Student: How does a binder grip a site that offers an exposed strand, many lysines and only a few greasy side chains? The target is a B30.2/SPRY domain-containing protein from Streblomastix strix, and the partner is a 76-residue minibinder.

Target: MKKISKTQQKNNCISLSQVLENGVYSVEAVFENTDNNWNGVGIVQDSYNIPDDSRPDQSPGQAHMAVYGVQIFSGNTWCKGNRTDGNAKFQNNQIIKMEYDSEKGTLIFFLDNIQQPVYITGIKEKVRFMIYLYNSGSSCTIRSLKKLAAPTSVYMPNEKAVLW

Starting binder: EEEILEAKKDDFFSLPGKDPNDPDLELIQATPEEARKFAAELGIEIAYWFKAVDKNGNIVFGAGYDPTTDIIAVID

A model of the two together, with the target as the first chain:
Amino acid sequence: MKKISKTQQKNNCISLSQVLENGVYSVEAVFENTDNNWNGVGIVQDSYNIPDDSRPDQSPGQAHMAVYGVQIFSGNTWCKGNRTDGNAKFQNNQIIKMEYDSEKGTLIFFLDNIQQPVYITGIKEKVRFMIYLYNSGSSCTIRSLKKLAAPTSVYMPNEKAVLW
Amino acid sequence: EEEILEAKKDDFFSLPGKDPNDPDLELIQATPEEARKFAAELGIEIAYWFKAVDKNGNIVFGAGYDPTTDIIAVID
């Protein structure tokens, strides 16, 4: 279990060390003490060194990232600077899961075990899971990070694929 | 480094089951090799790493703080 906490009000994008390749991976995260805004979960290119004070929905970082969350009033999912609405707004203490499938090149989000319709597709390079935090005193706990034997996501009639 | 430990101790015991009043746990500076392992697990640079060790010297968890980014990290 890993917990990352903020002591200053400043943007931080934090990548996890596991390179996502050759399999299906899941990560579960829980946020605490946020404004239910300015936080998120996603991926970043393995090769990108994330600068301090980076927002995943702005340059320069956005070109290298995809994220669920960030700005609740501007959209639910960002991919390389492009917003796509349709996923549920999440709050503190909810369990947010990401499932990455390297064979399909997909990143799919779950909120309290409910699969979300907007997902990222076309991922054909090394990436790592990432979290985004802003608020002083806020935190994110990584509850689990697993390699799975098989994907758990399913087809959804209302799904929206966003190209990486 | 002692100033960081005193100021951030409660933040370092933020994971479940970690008790800052456990008389058998001691927070001490991580070695450079241990710091590299903690940083590799986290995926970002952290300026100061500590380890919580039990009475046998086993590492129970790692804790870090970086004053440049103001991130606290706890890893078990």

Tutor: Such a site offers backbone hydrogen bonds, some nonpolar surface and positive charge. The binder's fourth strand pairs with the target's first, from M1 to T7, while its first two helices and adjoining loops lie alongside. The structures and binding effects here are all computer predictions, not measurements. Each design is compared with the parent, the best so far.

Student: What about P16A? The binder's P16, in helix 1, rests against target M1.

Tutor: It scores far above the start and becomes the parent. Alanine only grazes M1, and nearby contacts shift: binder L15 trades M1 for target S5, and binder E41 and L42 make new contacts with target K2, while S14 and A40 lose their hold on the target. Proline lacks a backbone NH and strains helices, so removing it probably lets this region settle.

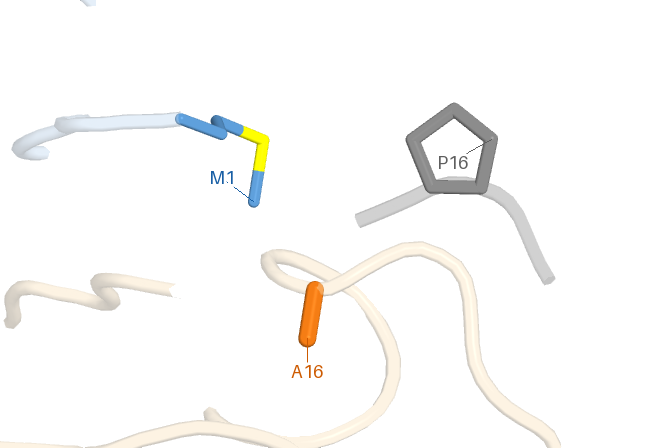
P16A beside target M1, with the old binder laid onto the new pose, the old side chain gray, the new one orange and the target blue. Dashes in these pictures mark polar contacts in a single prediction; some don't hold up in repeat predictions, and the text doesn't count them.

Student: And D10A? Binder D10, also in helix 1, has no steady contact with the target.

Tutor: The score is essentially level, so the parent stays. Alanine makes no steady contact either, although binder I44 picks up target I142.

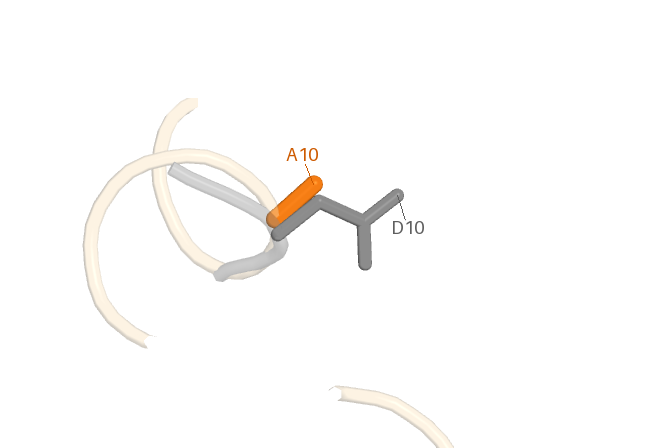
D10A, with no target residue close enough to draw.

Student: In helix 2, binder L42 packs against target K2 and I4. How does L42I fare?

Tutor: It scores below the parent. Isoleucine keeps K2 but loses I4, and binder D70 and I71 lose target K10 and K6, respectively. Branching closer to the backbone may cost the reach that leucine has.

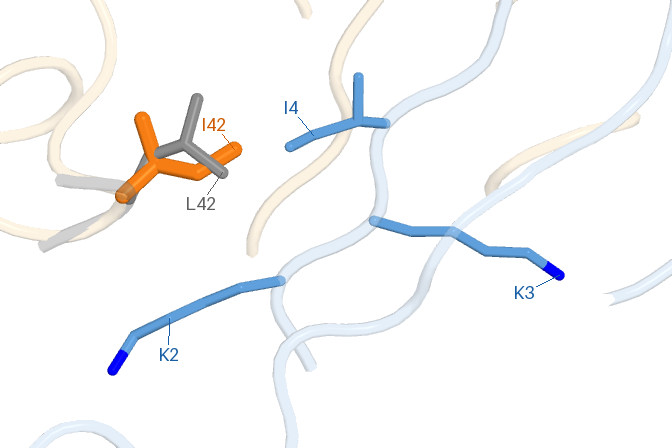
L42I with target K2, K3 and I4.

Student: Next door, binder E41 hydrogen-bonds through its backbone to target K2. What does E41R do?

Tutor: That design is inferior by the score. The bond survives and binder I44 gains target I142, so the contacts do not explain the drop. A positive charge may be less welcome than a negative one near so many lysines.

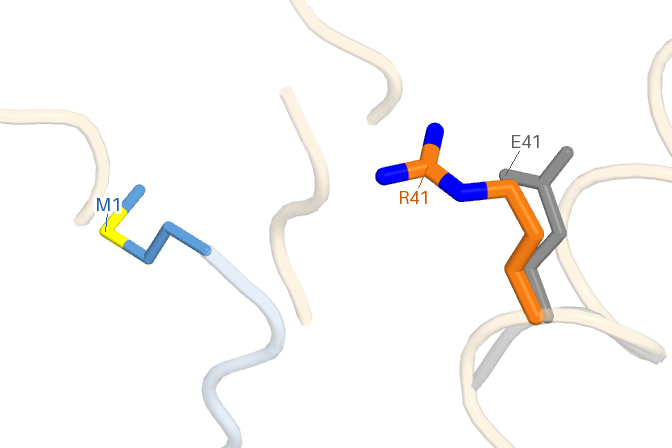
E41R with target M1.

Student: What of K8I, in helix 1, where the binder's lysine just brushes target T7?

Tutor: It falls below the parent. Isoleucine finds no steady partner, and binder I71 loses target K6. The change probably adds greasy surface without burying it.

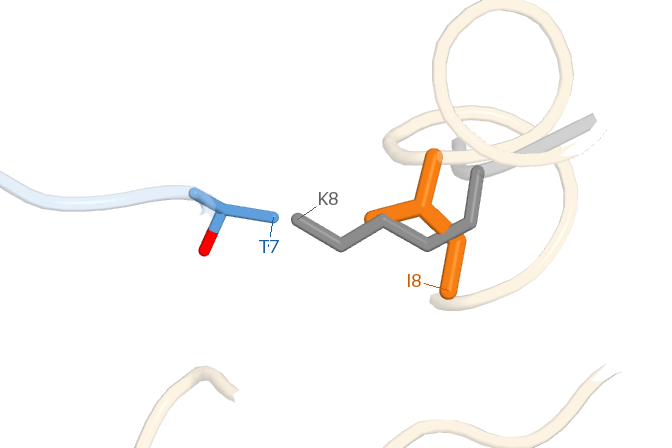
K8I with target T7.

Student: Binder I71, on strand 4, sits against target I4, K6, N12 and I14. What happens with I71T?

Tutor: It scores far below the parent. Threonine only skims target S5, T7 and I14, while binder T69 switches its backbone bond from target N12 to K6. A smaller, polar side chain seems unable to cover the patch around the target's isoleucines.

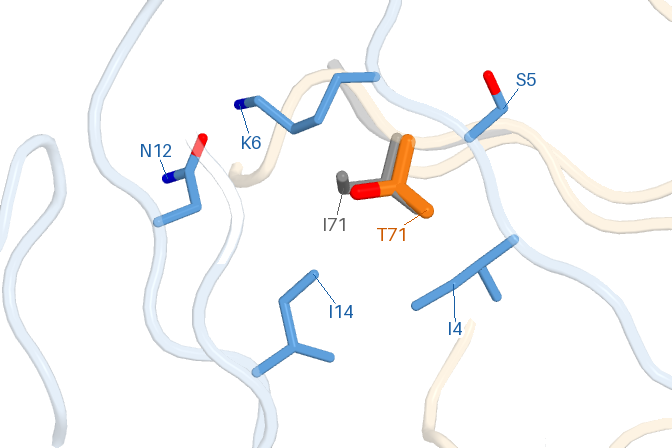
I71T with target I4, S5, K6, N12 and I14.

Student: Further along that strand, binder I75 has only a glancing contact with target M1. How about I75Y?

Tutor: By the score it is far inferior. No reliable pose emerges, so its contacts are unknown. The ring may be too bulky for this spot.

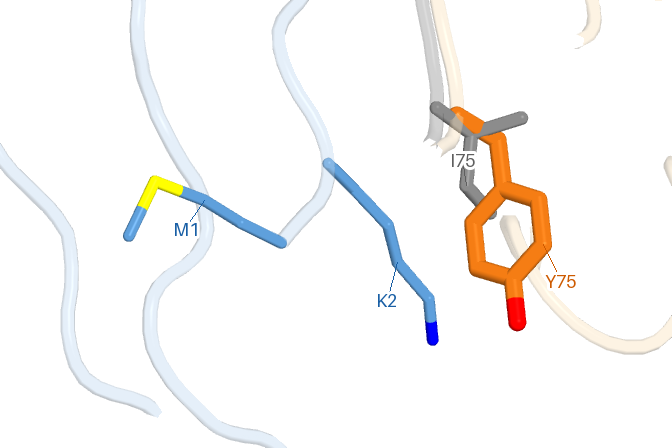
I75Y with target M1 and K2.

Student: What does L42N do to the leucine that lies on target K2 and I4?

Tutor: The design lands far below the parent, and its placement is uncertain. Asparagine is close to leucine in size but polar, which presumably suits I4 poorly.

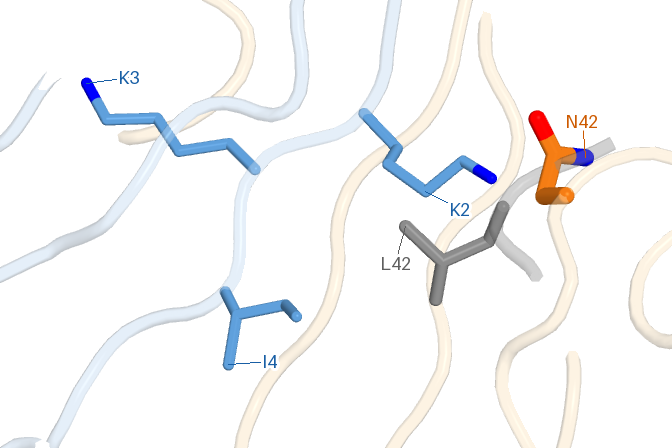
L42N with target K2, K3 and I4.

Student: And L42Y, replacing that same leucine?

Tutor: This too is far inferior by the score, with no trustworthy pose. Taken together, the substitutions suggest that the position needs both leucine's nonpolar character and its shape.

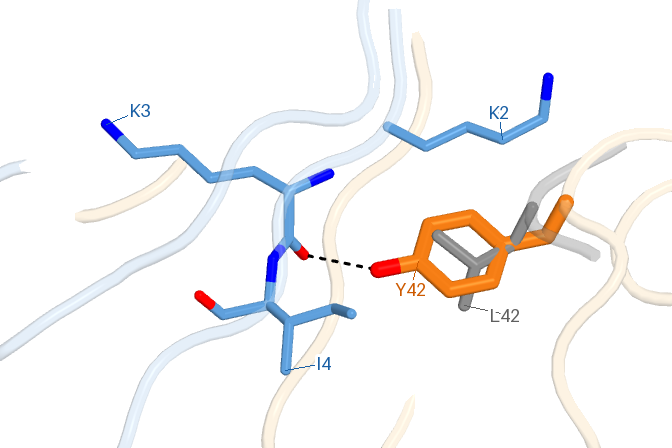
L42Y with target K2, K3 and I4.

Student: In the loop after helix 2, binder I44 touches target I4, I14 and L16. What follows from I44Y?

Tutor: It scores well below the parent, a large drop. Tyrosine retains only I14, and binder L42 and I71 lose target K2 and K6, respectively. A flat ring probably fits this aliphatic cluster badly and displaces its neighbors.

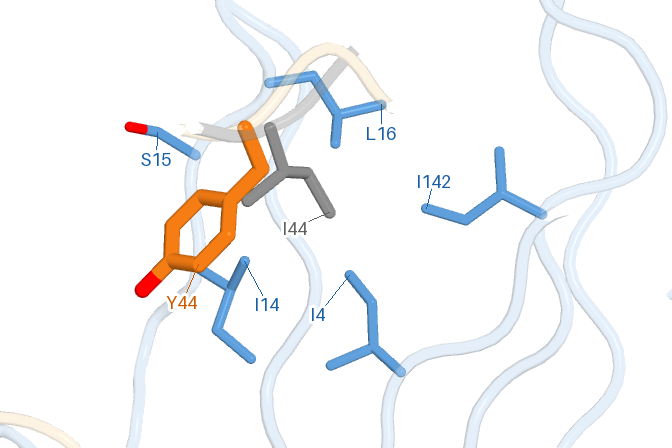
I44Y with target I4, I14, S15, L16 and I142.

Student: Binder I72 pairs backbones with target S5 and packs on S5 and T7. What about I72S?

Tutor: The score puts it far below the parent. Serine keeps the pairing but not the packing. Binder D70 exchanges its backbone bonds to target T7 for side-chain bonds to T7 and Q8, and binder L42 loses target K2. The isoleucine likely steadies the paired strands by lying across them.

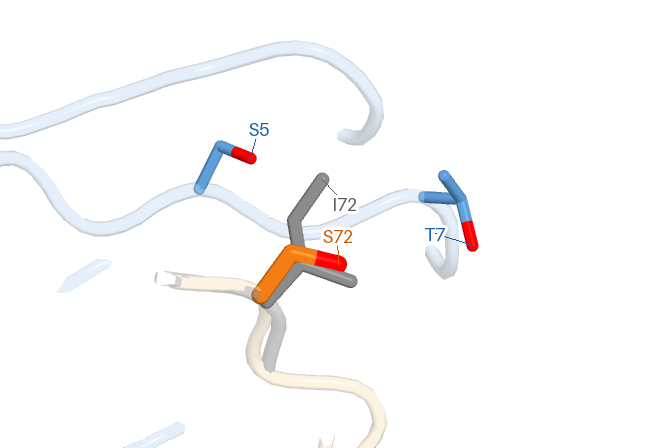
I72S with target S5 and T7.

Student: Just before strand 4, the backbone of binder T69 bonds to target N12. How does T69D compare?

Tutor: It is inferior to the parent by the score. Aspartate merely grazes target K6, K10 and N12, and the bond is gone. Binder I71 also loses target I4, K6 and N12, so the loop may shift, at a cost that nearby lysines do not repay.

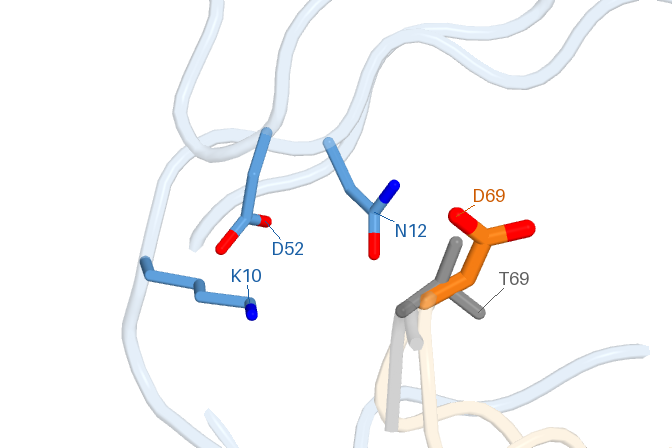
T69D with target K10, N12 and D52.

Student: What about I75V, at the isoleucine that grazes target M1?

Tutor: It scores above the parent and takes its place, so later designs build on P16A/I75V. Valine still only grazes M1, but binder I44 gains target I142 and binder T69 gains target I14, while E41 loses its bond to target K2. Given the tyrosine result, a compact, strand-favoring residue may let the binder seat better.

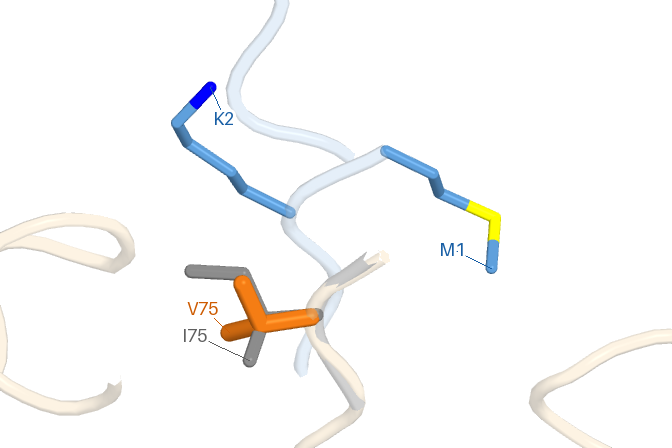
I75V with target M1 and K2.

Student: How does D10A do on this parent, where the aspartate still has no steady target contact?

Tutor: The two score about the same, and the change is not kept. Alanine again finds no partner, so this charge appears dispensable.

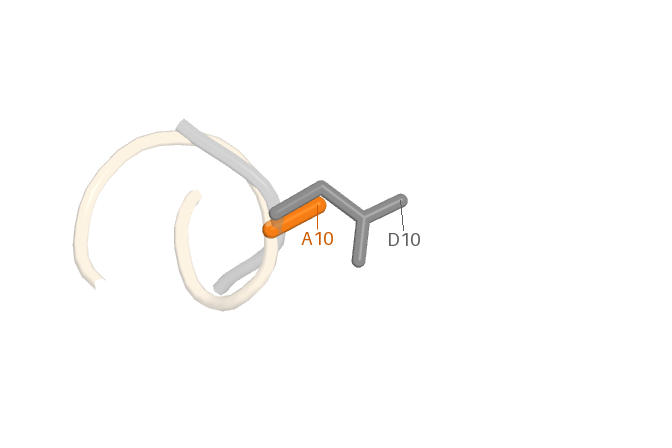
D10A, with no target residue near enough to show.

Student: Binder V74 packs on target M1 and pairs backbones with target K3. What does V74I give?

Tutor: It is neither superior nor inferior by the score, so valine stays. Both contacts persist, though binder L15 loses target K3 and binder I72 loses its packing on target S5. Either branched residue seems to serve the strand.

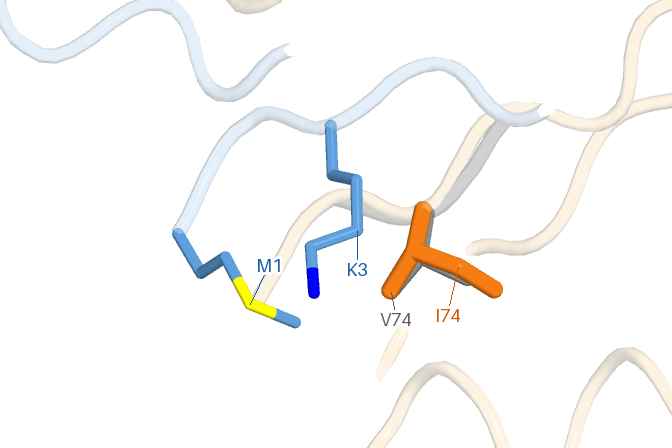
V74I with target M1 and K3.

Student: And A16L, where the binder's alanine lightly touches target M1?

Tutor: It roughly ties with the parent, which stands. Leucine does pack on M1, but the added contact brings no predicted benefit.

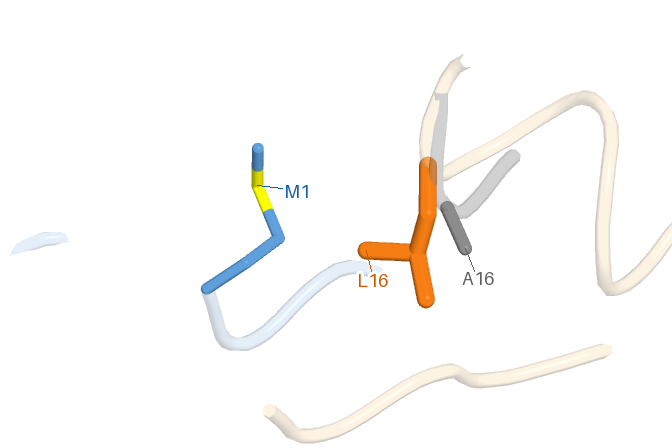
A16L with target M1.

Student: Beside it, binder L15 lies on target K3 and S5. How does L15Y turn out?

Tutor: That one scores below the parent. Tyrosine keeps S5 but loses K3, and binder I72 stops packing on S5. Leucine probably nestles better against the lysine's hydrocarbon stem.

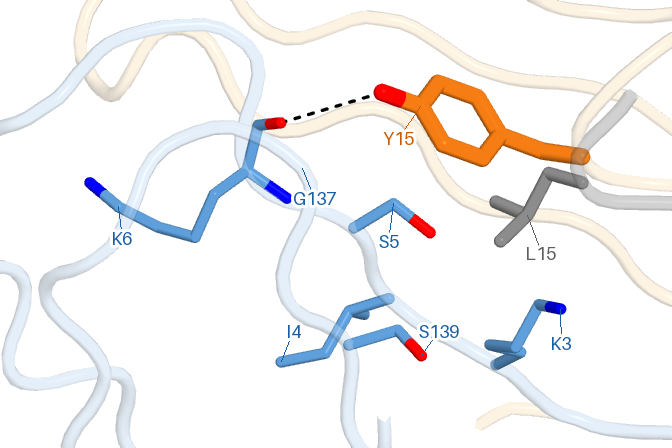
L15Y with target K3, I4, S5, K6, G137 and S139.

Student: The backbone of binder G43, in the loop after helix 2, hydrogen-bonds with target S17. What about G43A?

Tutor: The score hardly moves, and glycine is retained. Alanine makes the same bonds, so there seems to be room for a methyl group but no reward for it.

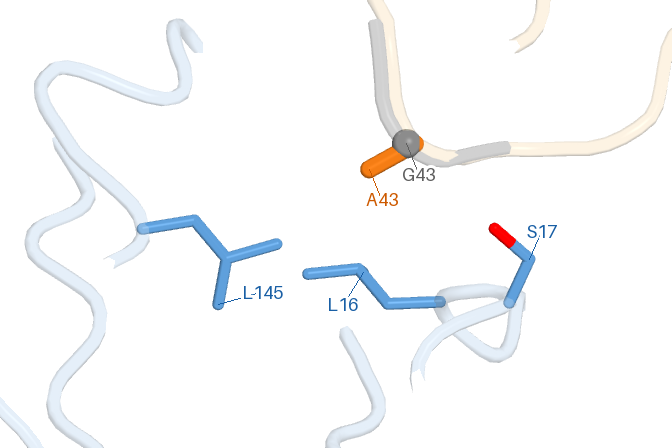
G43A with target L16, S17 and L145.

Student: What does A16F do at the alanine that brushes target M1?

Tutor: It scores on a par with the parent and is not adopted. Phenylalanine packs on M1, while binder T69 loses target I14. With alanine, leucine and phenylalanine alike, the early gain most likely came from removing proline.

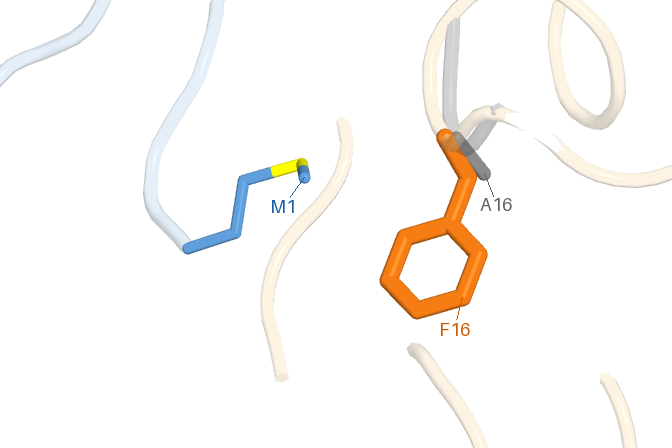
A16F with target M1.

Student: Which design is best overall?

Tutor: P16A/I75V, which scores far above the start and has a confidently predicted interface.

Final binder: EEEILEAKKDDFFSLAGKDPNDPDLELIQATPEEARKFAAELGIEIAYWFKAVDKNGNIVFGAGYDPTTDIIAVVD

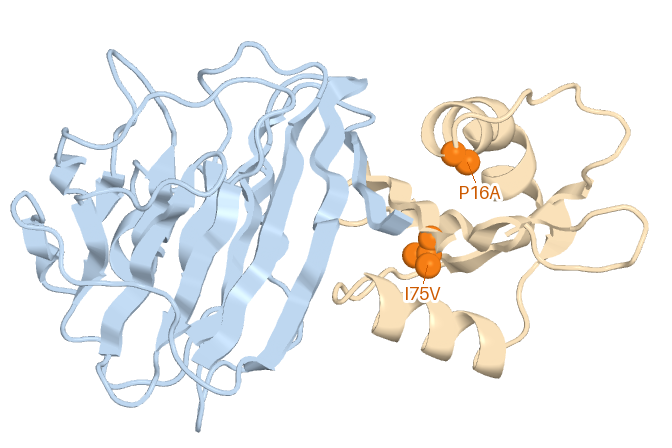
The whole final complex, with the target pale blue, the binder pale orange and the side chains that differ from the start as orange spheres.

Student: So what does this target want from a binder?

Tutor: The predictions favor a strand that pairs with the target's edge: binder D70, I72, V74 and D76 bond to the backbone of target T7, S5, K3 and M1, respectively. D70 also forms a salt bridge with target K10, and the backbones of binder G43 and T69 hold target S17 and N12.

Around that frame, they favor closely fitted aliphatic side chains. Binder L42, I44 and I71 together cover target I4, I14, L16 and I142, while L15 and I72 lie across the target's strand. Position 75 does best with a compact valine, 74 takes valine or isoleucine, and 16 accepts small or large nonpolar residues in place of proline.

They disfavor tyrosine at binder positions 15, 42, 44 and 75, small polar residues at 42, 71 and 72, isoleucine at 8 or 42, arginine at 41 and aspartate at 69.